Designing a minibinder for an ArsR family transcriptional regulator

The target is an ArsR family transcriptional regulator, possibly a single domain of it. Its site is a mostly helical surface, with a loop and a strand along one edge, which a 92-residue minibinder meets with two helices. All structures here are computed, and every outcome reflects a prediction about the interface, not a measured affinity.

Target sequence: MEESTAESCCNVVHVETVALVREASLPEQEVTELAAVFAVLGDPTRIRILRALSVSEMCVCDLAAALQMTQSAVSHQLRLLRNLRIIKRRKSGRMNYYSLDDDHILNLFETGLHHVSHR

Starting binder: GEDEDEDEEDEEQQRRAAIMWKIGMAIQRMILLFAKKHGASEKILQKYLKEILDIVLDYLVLDDPDDKSDKKYLKKLAKKYKEFVKEVKASQ

Backbone model:
């Protein structure tokens, strides 16, 4: 329930609209988790990794070369992203290949790219 | 075989990660509730929400987490929450 104020500066409170918004409110657990997901995705390095993996399944060596990063730095990011089930790992012989595990993350940043590119 | 052993270790690592993530998010909810009840500044609130997330992300980077690392990071989270409560009380 929203706290009332005796001196709201709004000339009109549209009660029906306010009620609709309050009924659509997210539980605090979902607010917290969604905010954390956006914070994870709000890292330029992770965005570059996710973009690369959207184009092709890749090993650490190829990712490091493509992104001009050290293999250690790439590996740390991949471990984080895999633990959050944003990407997945496939073994082939001695090689580990990485790919996107969750299409929702891809769709989210593609939408963001469209927004910043075509405003 | 060898592949099956690594898959089992991978699933255990992801299970530990999921649990630590959920604990971190629960602590963030506790921070939000305490801040609302006691009137914490937005600056203090955002500081501690970020620090909790950072501790969880540092855990998620670990190469081979075990029960010792789990205890270490749970202590870090608990300590950070206590620091938050202390800072809010000191700011009043």
């Amino acid at each position: 329930m929203e706290e009332s104020t005796a001196e709201s500066c709004c000339n009109v409170v549209h009660v029906e609209t306010v009620a609709l918004v309050r009924e659509a409110s997210l539980p605090e657990q979902e607010v917290t988790e969604l905010a954390a997901v956006f914070a994870v995705l709000g890292d330029p390095t992770r965005i570059r990794i996710l973009r690369a993996l959207s184009v092709s399944e890749m090993c650490v060596c190829d990712l490091a070369a493509a992104l001009q990063m050290t293999q250690s730095a790439v590996s740390h990011q991949l471990r984080l992203l895999r633990n959050l089930r944003i990407i997945k790992r496939r073994k082939s012989g001695r090689m580990n290949y990485y790919s996107l595990d969750d299409d929702h993350i891809l769709n989210l940043f593609e939408t963001g790219l469209h927004h910043v590119s075509h405003r | 075989g060898e592949d099956e052993d690594e898959d089992e270790e991978d699933e255990e690592q992801q299970r530990r990660a999921a649990i630590m993530w959920k604990i971190g998010m629960a602590i963030q909810r506790m921070i939000l509730l305490f801040a609302k009840k006691h009137g914490a500044s937005e600056k203090i609130l955002q500081k501690y929400l970020k620090e909790i997330l950072d501790i969880v992300l540092d855990y998620l980077v670990l190469d081979d987490p075990d029960d010792k690392s789990d205890k270490k990071y749970l202590k870090k989270l608990a300590k950070k929450y206590k620091e938050f409560v202390k800072e809010v009380k000191a700011s009043q």

Replacements always refer to the binder. Each variant is made from the best design so far and compared with it.

1. What happens with W21L+R29Y? The variant ranks far worse and has no reliable modelled placement. In the first binder helix, W21 lies against the target's A36, V40 and L84, and R29 against its E28, Q29 and T32. Leucine may cover too little of tryptophan's nonpolar patch, but either replacement could be responsible.

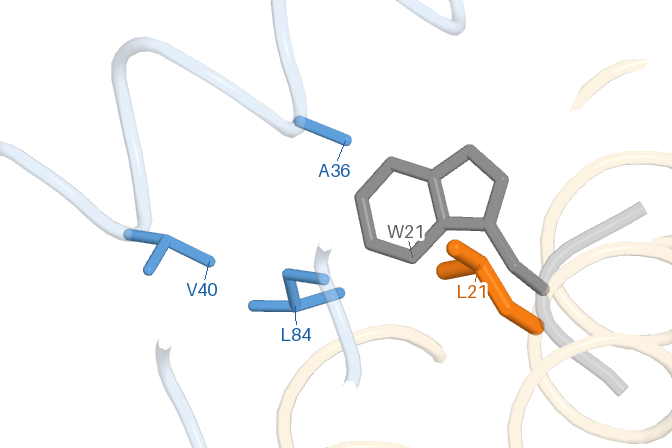
W21L beside target A36, V40 and L84, with the old side chain gray, the new one orange and target residues blue. Each close-up shows one of several predicted models, with close polar atoms joined by dashes; the description keeps to bonds found in a majority of the models.

2. How does L57F+L60M fare in the second helix? It is a far poorer predicted binder, with no dependable pose. L57 originally meets the target's V40 and L80, and L60 its L80 and L84. Both new residues are hydrophobic, so shape probably matters too.

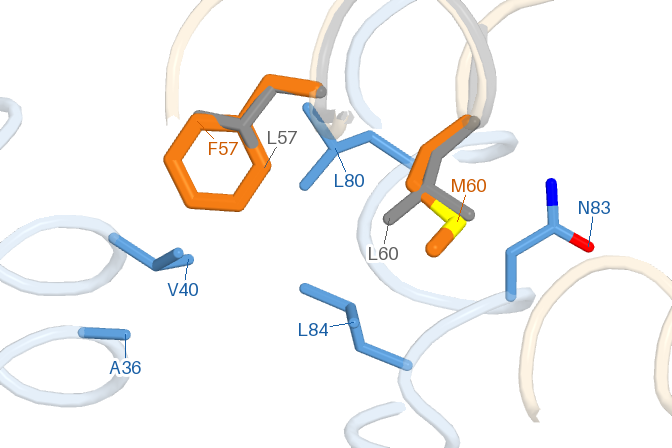
L57F+L60M, laid onto the earlier design's pose, near target V40, L80 and L84.

3. What about Q14D+R29Y? This ranks far worse, and its position on the target is uncertain. Q14 had hydrogen-bonded to the backbone of target R82, which the shorter aspartate may not reach. R29Y also appears in variant 1, making it a suspect without isolating it.

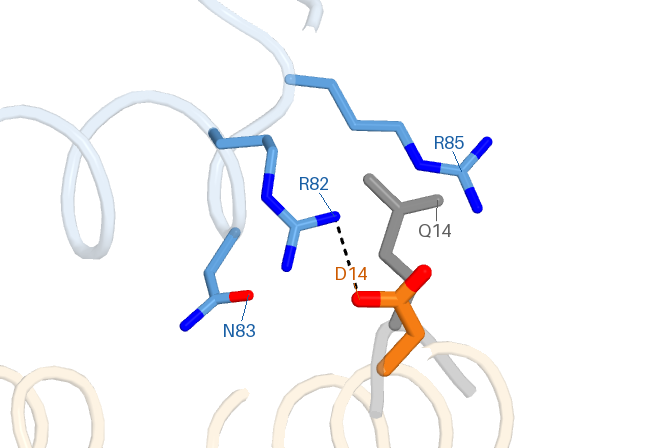
Q14D near target R82, N83 and R85.

4. What does V61M do alone? It gives a better predicted binder and is carried forward. Like valine, methionine touches the target's H76 and L80, while its backbone hydrogen-bonds to R79. The longer, flexible chain may fit more closely, though the contacts show no gain, and binder D10 even loses some packing against target R82.

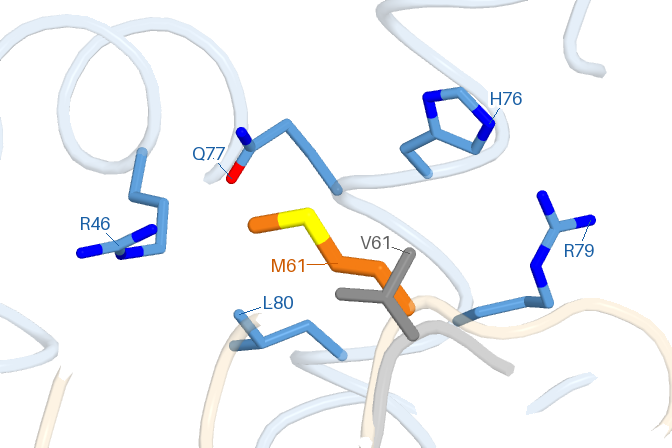
V61M among target H76, R79 and L80.

5. How do the aromatics of K22F+L60F fare? The variant ranks far worse, without a trustworthy pose. K22 has no consistent partner, whereas L60 nestles against the target's L80, N83 and L84. A rigid ring at 60 is therefore the likelier problem.

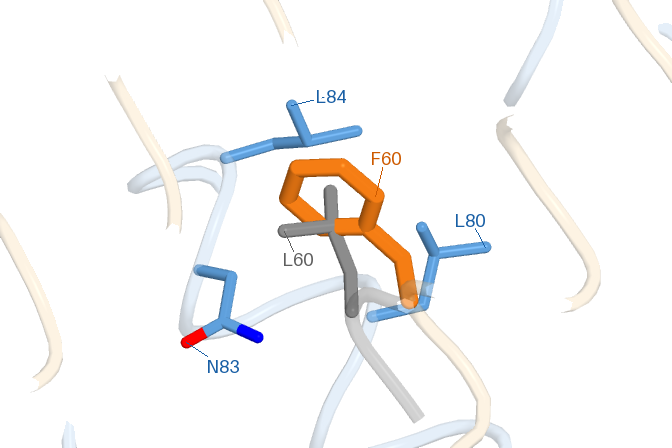
L60F beside target L80, N83 and L84.

6. What follows from L60H+D63Q? The result is a much poorer predicted binder. H60 keeps target L80 and hydrogen-bonds to N83, but gives up leucine's contact with L84. In the binder's loop, D63 had rested against target R79; Q63 bonds to it through the backbone and leans on H76. Binder Q14 also loses its bonds to target R82 and R85. The new polar contacts apparently cannot cover these losses.

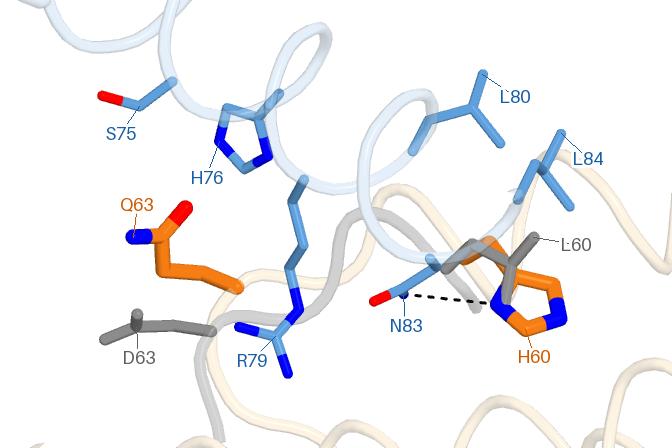
L60H+D63Q near target H76, R79, L80, N83 and L84.

7. Where does M61Q+L62Q land? It ranks about the same and is not kept. Q61 preserves methionine's contacts with the target's H76, R79 and L80, adding a backbone hydrogen bond to H76. Q62 forms a backbone bond to target R79, which leucine only grazed. Position 61 thus seems to accept a long side chain even when it is polar.

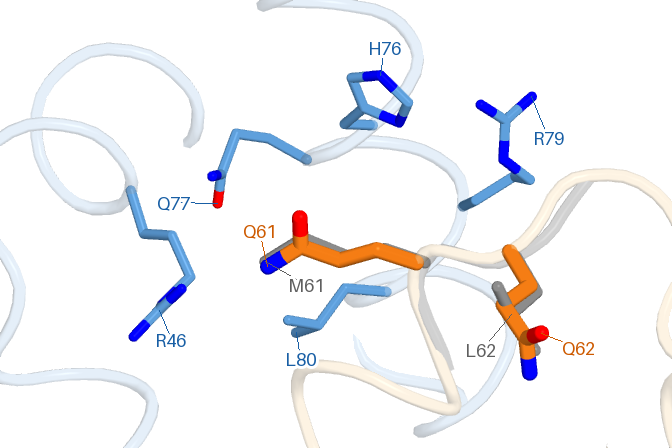
M61Q+L62Q near target H76, R79 and L80.

8. What if W21L comes with a different partner, as W21L+R29I? It ranks far worse, with no convincing placement. Previously, W21 covered the target's A36, V40 and L84, and R29 touched its Q29 and T32. Suspicion of W21L grows, although position 29 changes in both variants containing it.

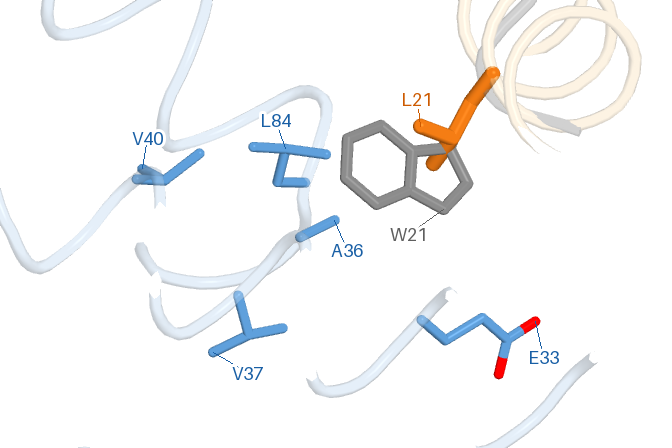
W21L with target A36, V40 and L84.

9. How does K22E+L60I compare? It is a poorer predicted binder. I60 retains leucine's contacts with the target's L80, N83 and L84, but neighbouring M61 slips off target H76. E22, replacing an unengaged lysine, brings negative charge near target E33. Repulsion, isoleucine's different branching, or both could explain the drop.

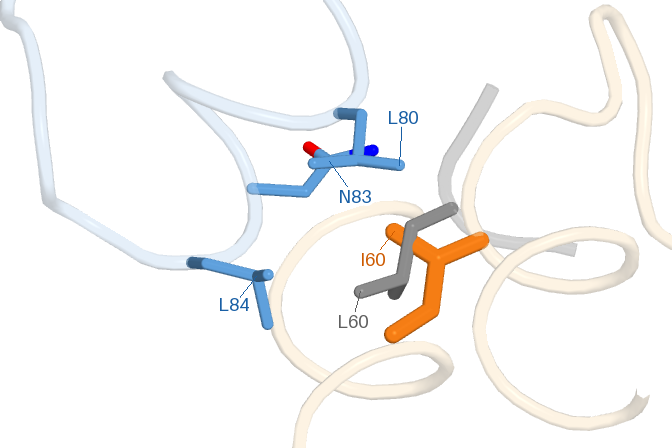
L60I against target L80, N83 and L84.

10. What does L32V+K36R bring? It ranks better and becomes the best design so far. Position 32 stays marginal, brushing target E28 instead of T32. K36 had no lasting contact, but R36 forms a salt bridge with target E28. That charge pair plausibly drives the gain, though the replacements are not separated.

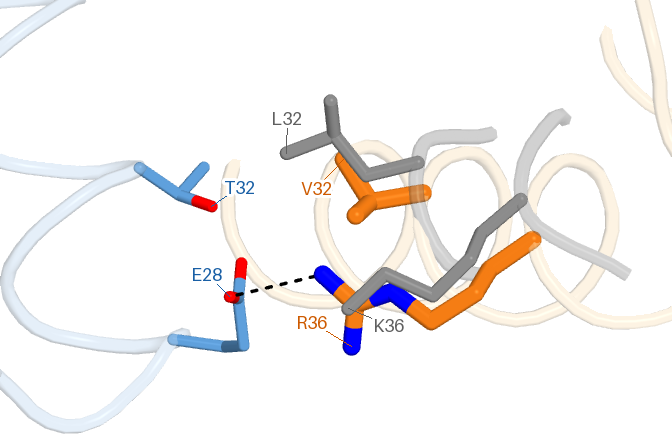
L32V+K36R near target E28 and T32.

11. What happens with L53W? The variant is a far poorer predicted binder and finds no reliable pose. L53, in the second helix, sits against the target's small A36. Since this is the only change, the likely reading is that tryptophan has too little room.

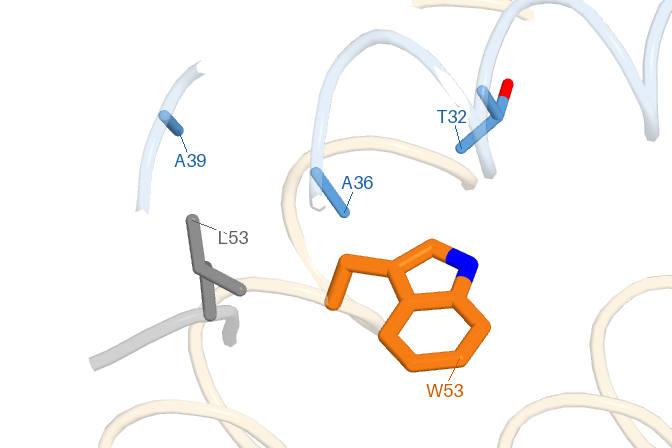
L53W near target T32, A36 and A39.

12. How does Q14R+L57Q turn out? The ranking is essentially unchanged, and the variant is set aside. R14 gives up glutamine's hydrogen bonds to the target's R82 and R85 and puts positive charge beside R82. Q57 keeps leucine's contacts with target V40 and L80 while adding a hydrogen bond to R46. Binder D7 also pairs with target K91, so gains and losses may cancel.

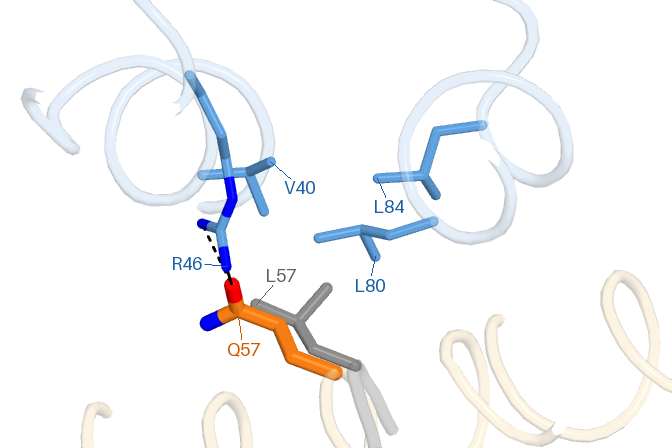
L57Q among target V40, R46 and L80.

13. What comes of A17L+R29K? It ranks far worse, and no pose can be trusted. A17 had fitted against target N83, and R29 against target Q29. Lysine preserves arginine's charge, whereas leucine adds considerable bulk to alanine, so crowding at 17 is the more plausible cause.

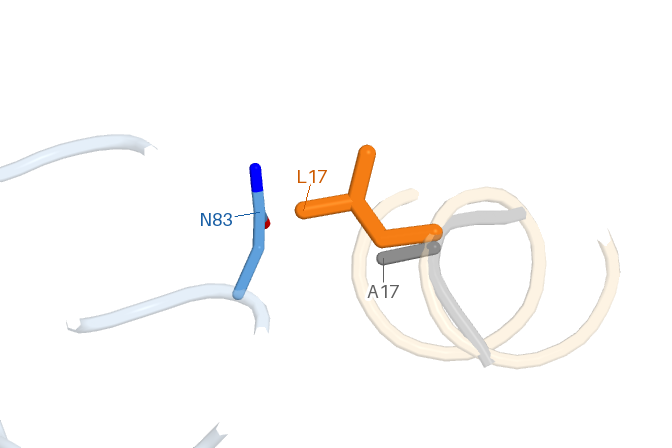
A17L, laid onto the earlier design's pose, beside target N83.

14. What does L60Q do by itself? It makes a far poorer predicted binder. Q60 still touches target L80 and hydrogen-bonds to N83, but loses leucine's snug contact with N83 and L84 and its backbone bonds to L80 and N83. This isolates position 60 and, with the earlier variants, suggests that both leucine's shape and its nonpolar character matter.

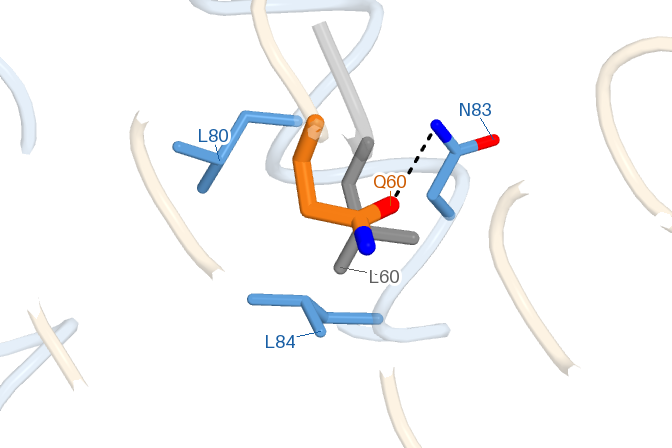
L60Q beside target L80, N83 and L84.

15. How does D10E+M25Y perform? It ranks far worse. E10 keeps aspartate's salt bridges to the target's R82 and R89. Y25, however, leaves methionine's place against target T32, E33 and A36 to touch V31 and hydrogen-bond to E28. Binder Q28, R29 and R36 lose contacts too, including R36's salt bridge, suggesting that the ring disturbs this end of the helix.

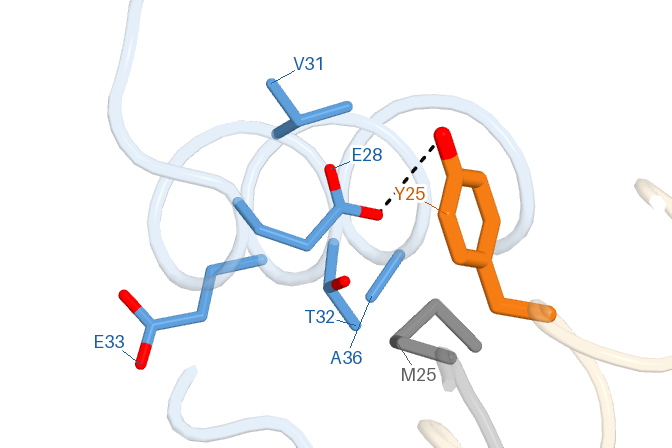
M25Y near target E28, V31, T32, E33 and A36.

16. What is the effect of E9A+L57I? This is a better predicted binder, and both replacements stay. Position 9 has no regular partner before or after, and I57 meets the target's V40 and L80 as leucine did. Binder W21 trades contact with target V40 for a hydrogen bond to E33, while the backbones of M61 and L62 gain bonds to target H76 and R79. Isoleucine may adjust the seating and alanine may favor the helix, but neither is tested alone.

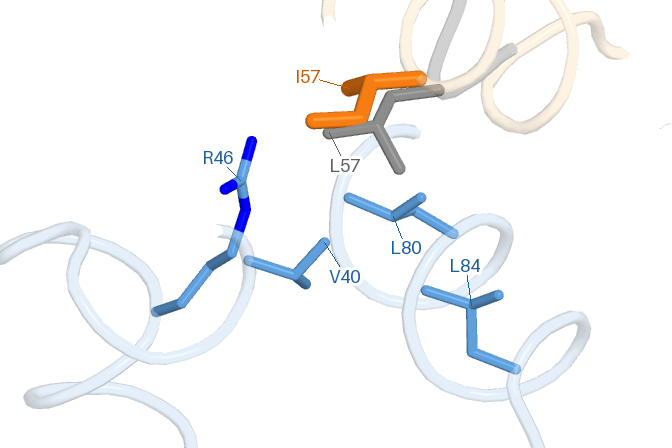
L57I near target V40, R46 and L80.

17. And Q14Y+R29T? The pair ranks better and is carried forward. Q14 had been hydrogen-bonding to target N83; Y14 bonds to R82 and spreads across R82, N83 and R85, where a ring can lie against long side chains. T29 keeps arginine's contact with target Q29, adds E28 and hydrogen-bonds to T32. Binder W21 also regains target V40. Either replacement, or both, could account for the gain.

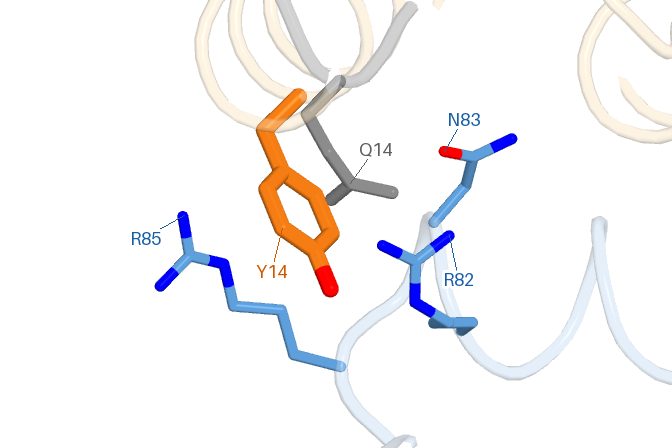
Q14Y among target R82, N83 and R85.

18. What do the charge reversals E6K+D10R produce? They yield a poorer predicted binder. E6's salt bridge to target K91 disappears, as do D10's to R82 and R89, and R10 faces the positive R82. Binder Q13 and Y14 lose hydrogen bonds as well. This basic edge of the target appears to prefer acidic partners.

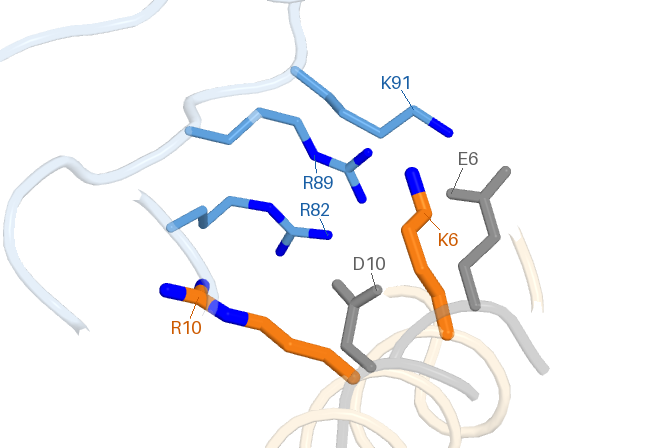
E6K+D10R near target R82, R89 and K91.

19. Where does D10E+E51K stand? It ranks level with the best design so far and is not adopted. E10 preserves the salt bridges to target R82 and R89, and position 51 has no steady partner as either residue. Either acid seems acceptable at 10, which points to M25Y as the trouble in variant 15.

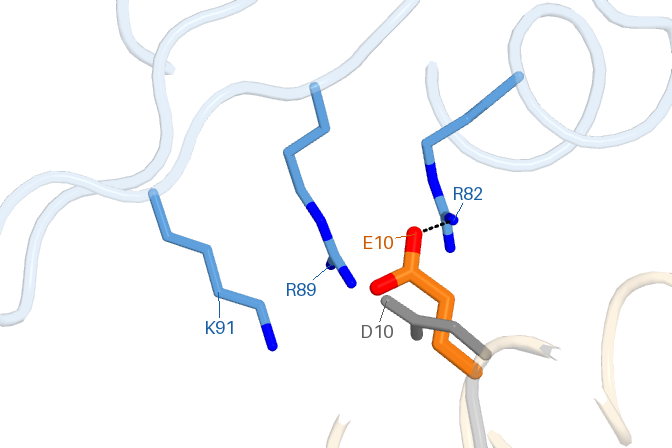
D10E near target R82, R89 and K91.

The best design overall is variant 17, carrying E9A+Q14Y+R29T+L32V+K36R+L57I+V61M. It ranks far better than the start, and its interface is predicted with confidence.

Final binder: GEDEDEDEADEEQYRRAAIMWKIGMAIQTMIVLFARKHGASEKILQKYLKEILDIVIDYLMLDDPDDKSDKKYLKKLAKKYKEFVKEVKASQ

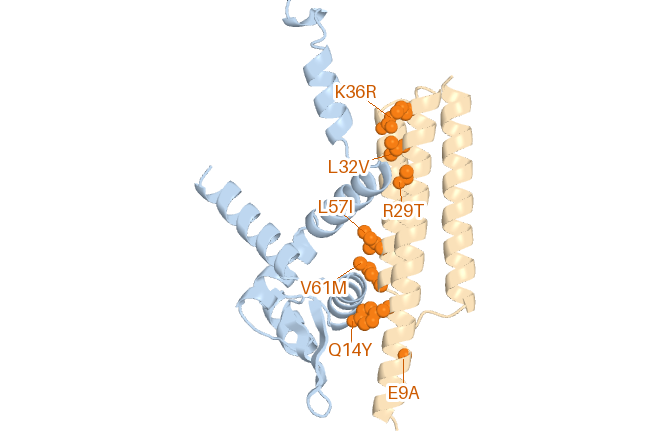
The final complex, with the target pale blue, the binder pale orange and side chains that differ from the start as orange spheres.

The predictions favor a closely fitted nonpolar center: binder W21, M25, L53, I57 and L60 covering the target's A36, V40, L80 and L84. Leucine at 60 is especially hard to replace. Position 61 suits a long, flexible chain beside target H76 and L80, and position 17 probably needs to stay small against N83.

Around that center, they favor acids at binder 6 and 10 facing target K91, R82 and R89, and arginine at 36 facing target E28. Tyrosine at 14, lying over target R82 and R85, and threonine at 29, bonding to target T32, are favored as a pair. The models argue against polar residues at 60, tryptophan at 53 and positive charge at 6 and 10 together. On the weaker evidence of paired replacements, they also discourage shrinking W21, placing rings at 25, 57 or 60, and putting an acid at 22 beside target E33.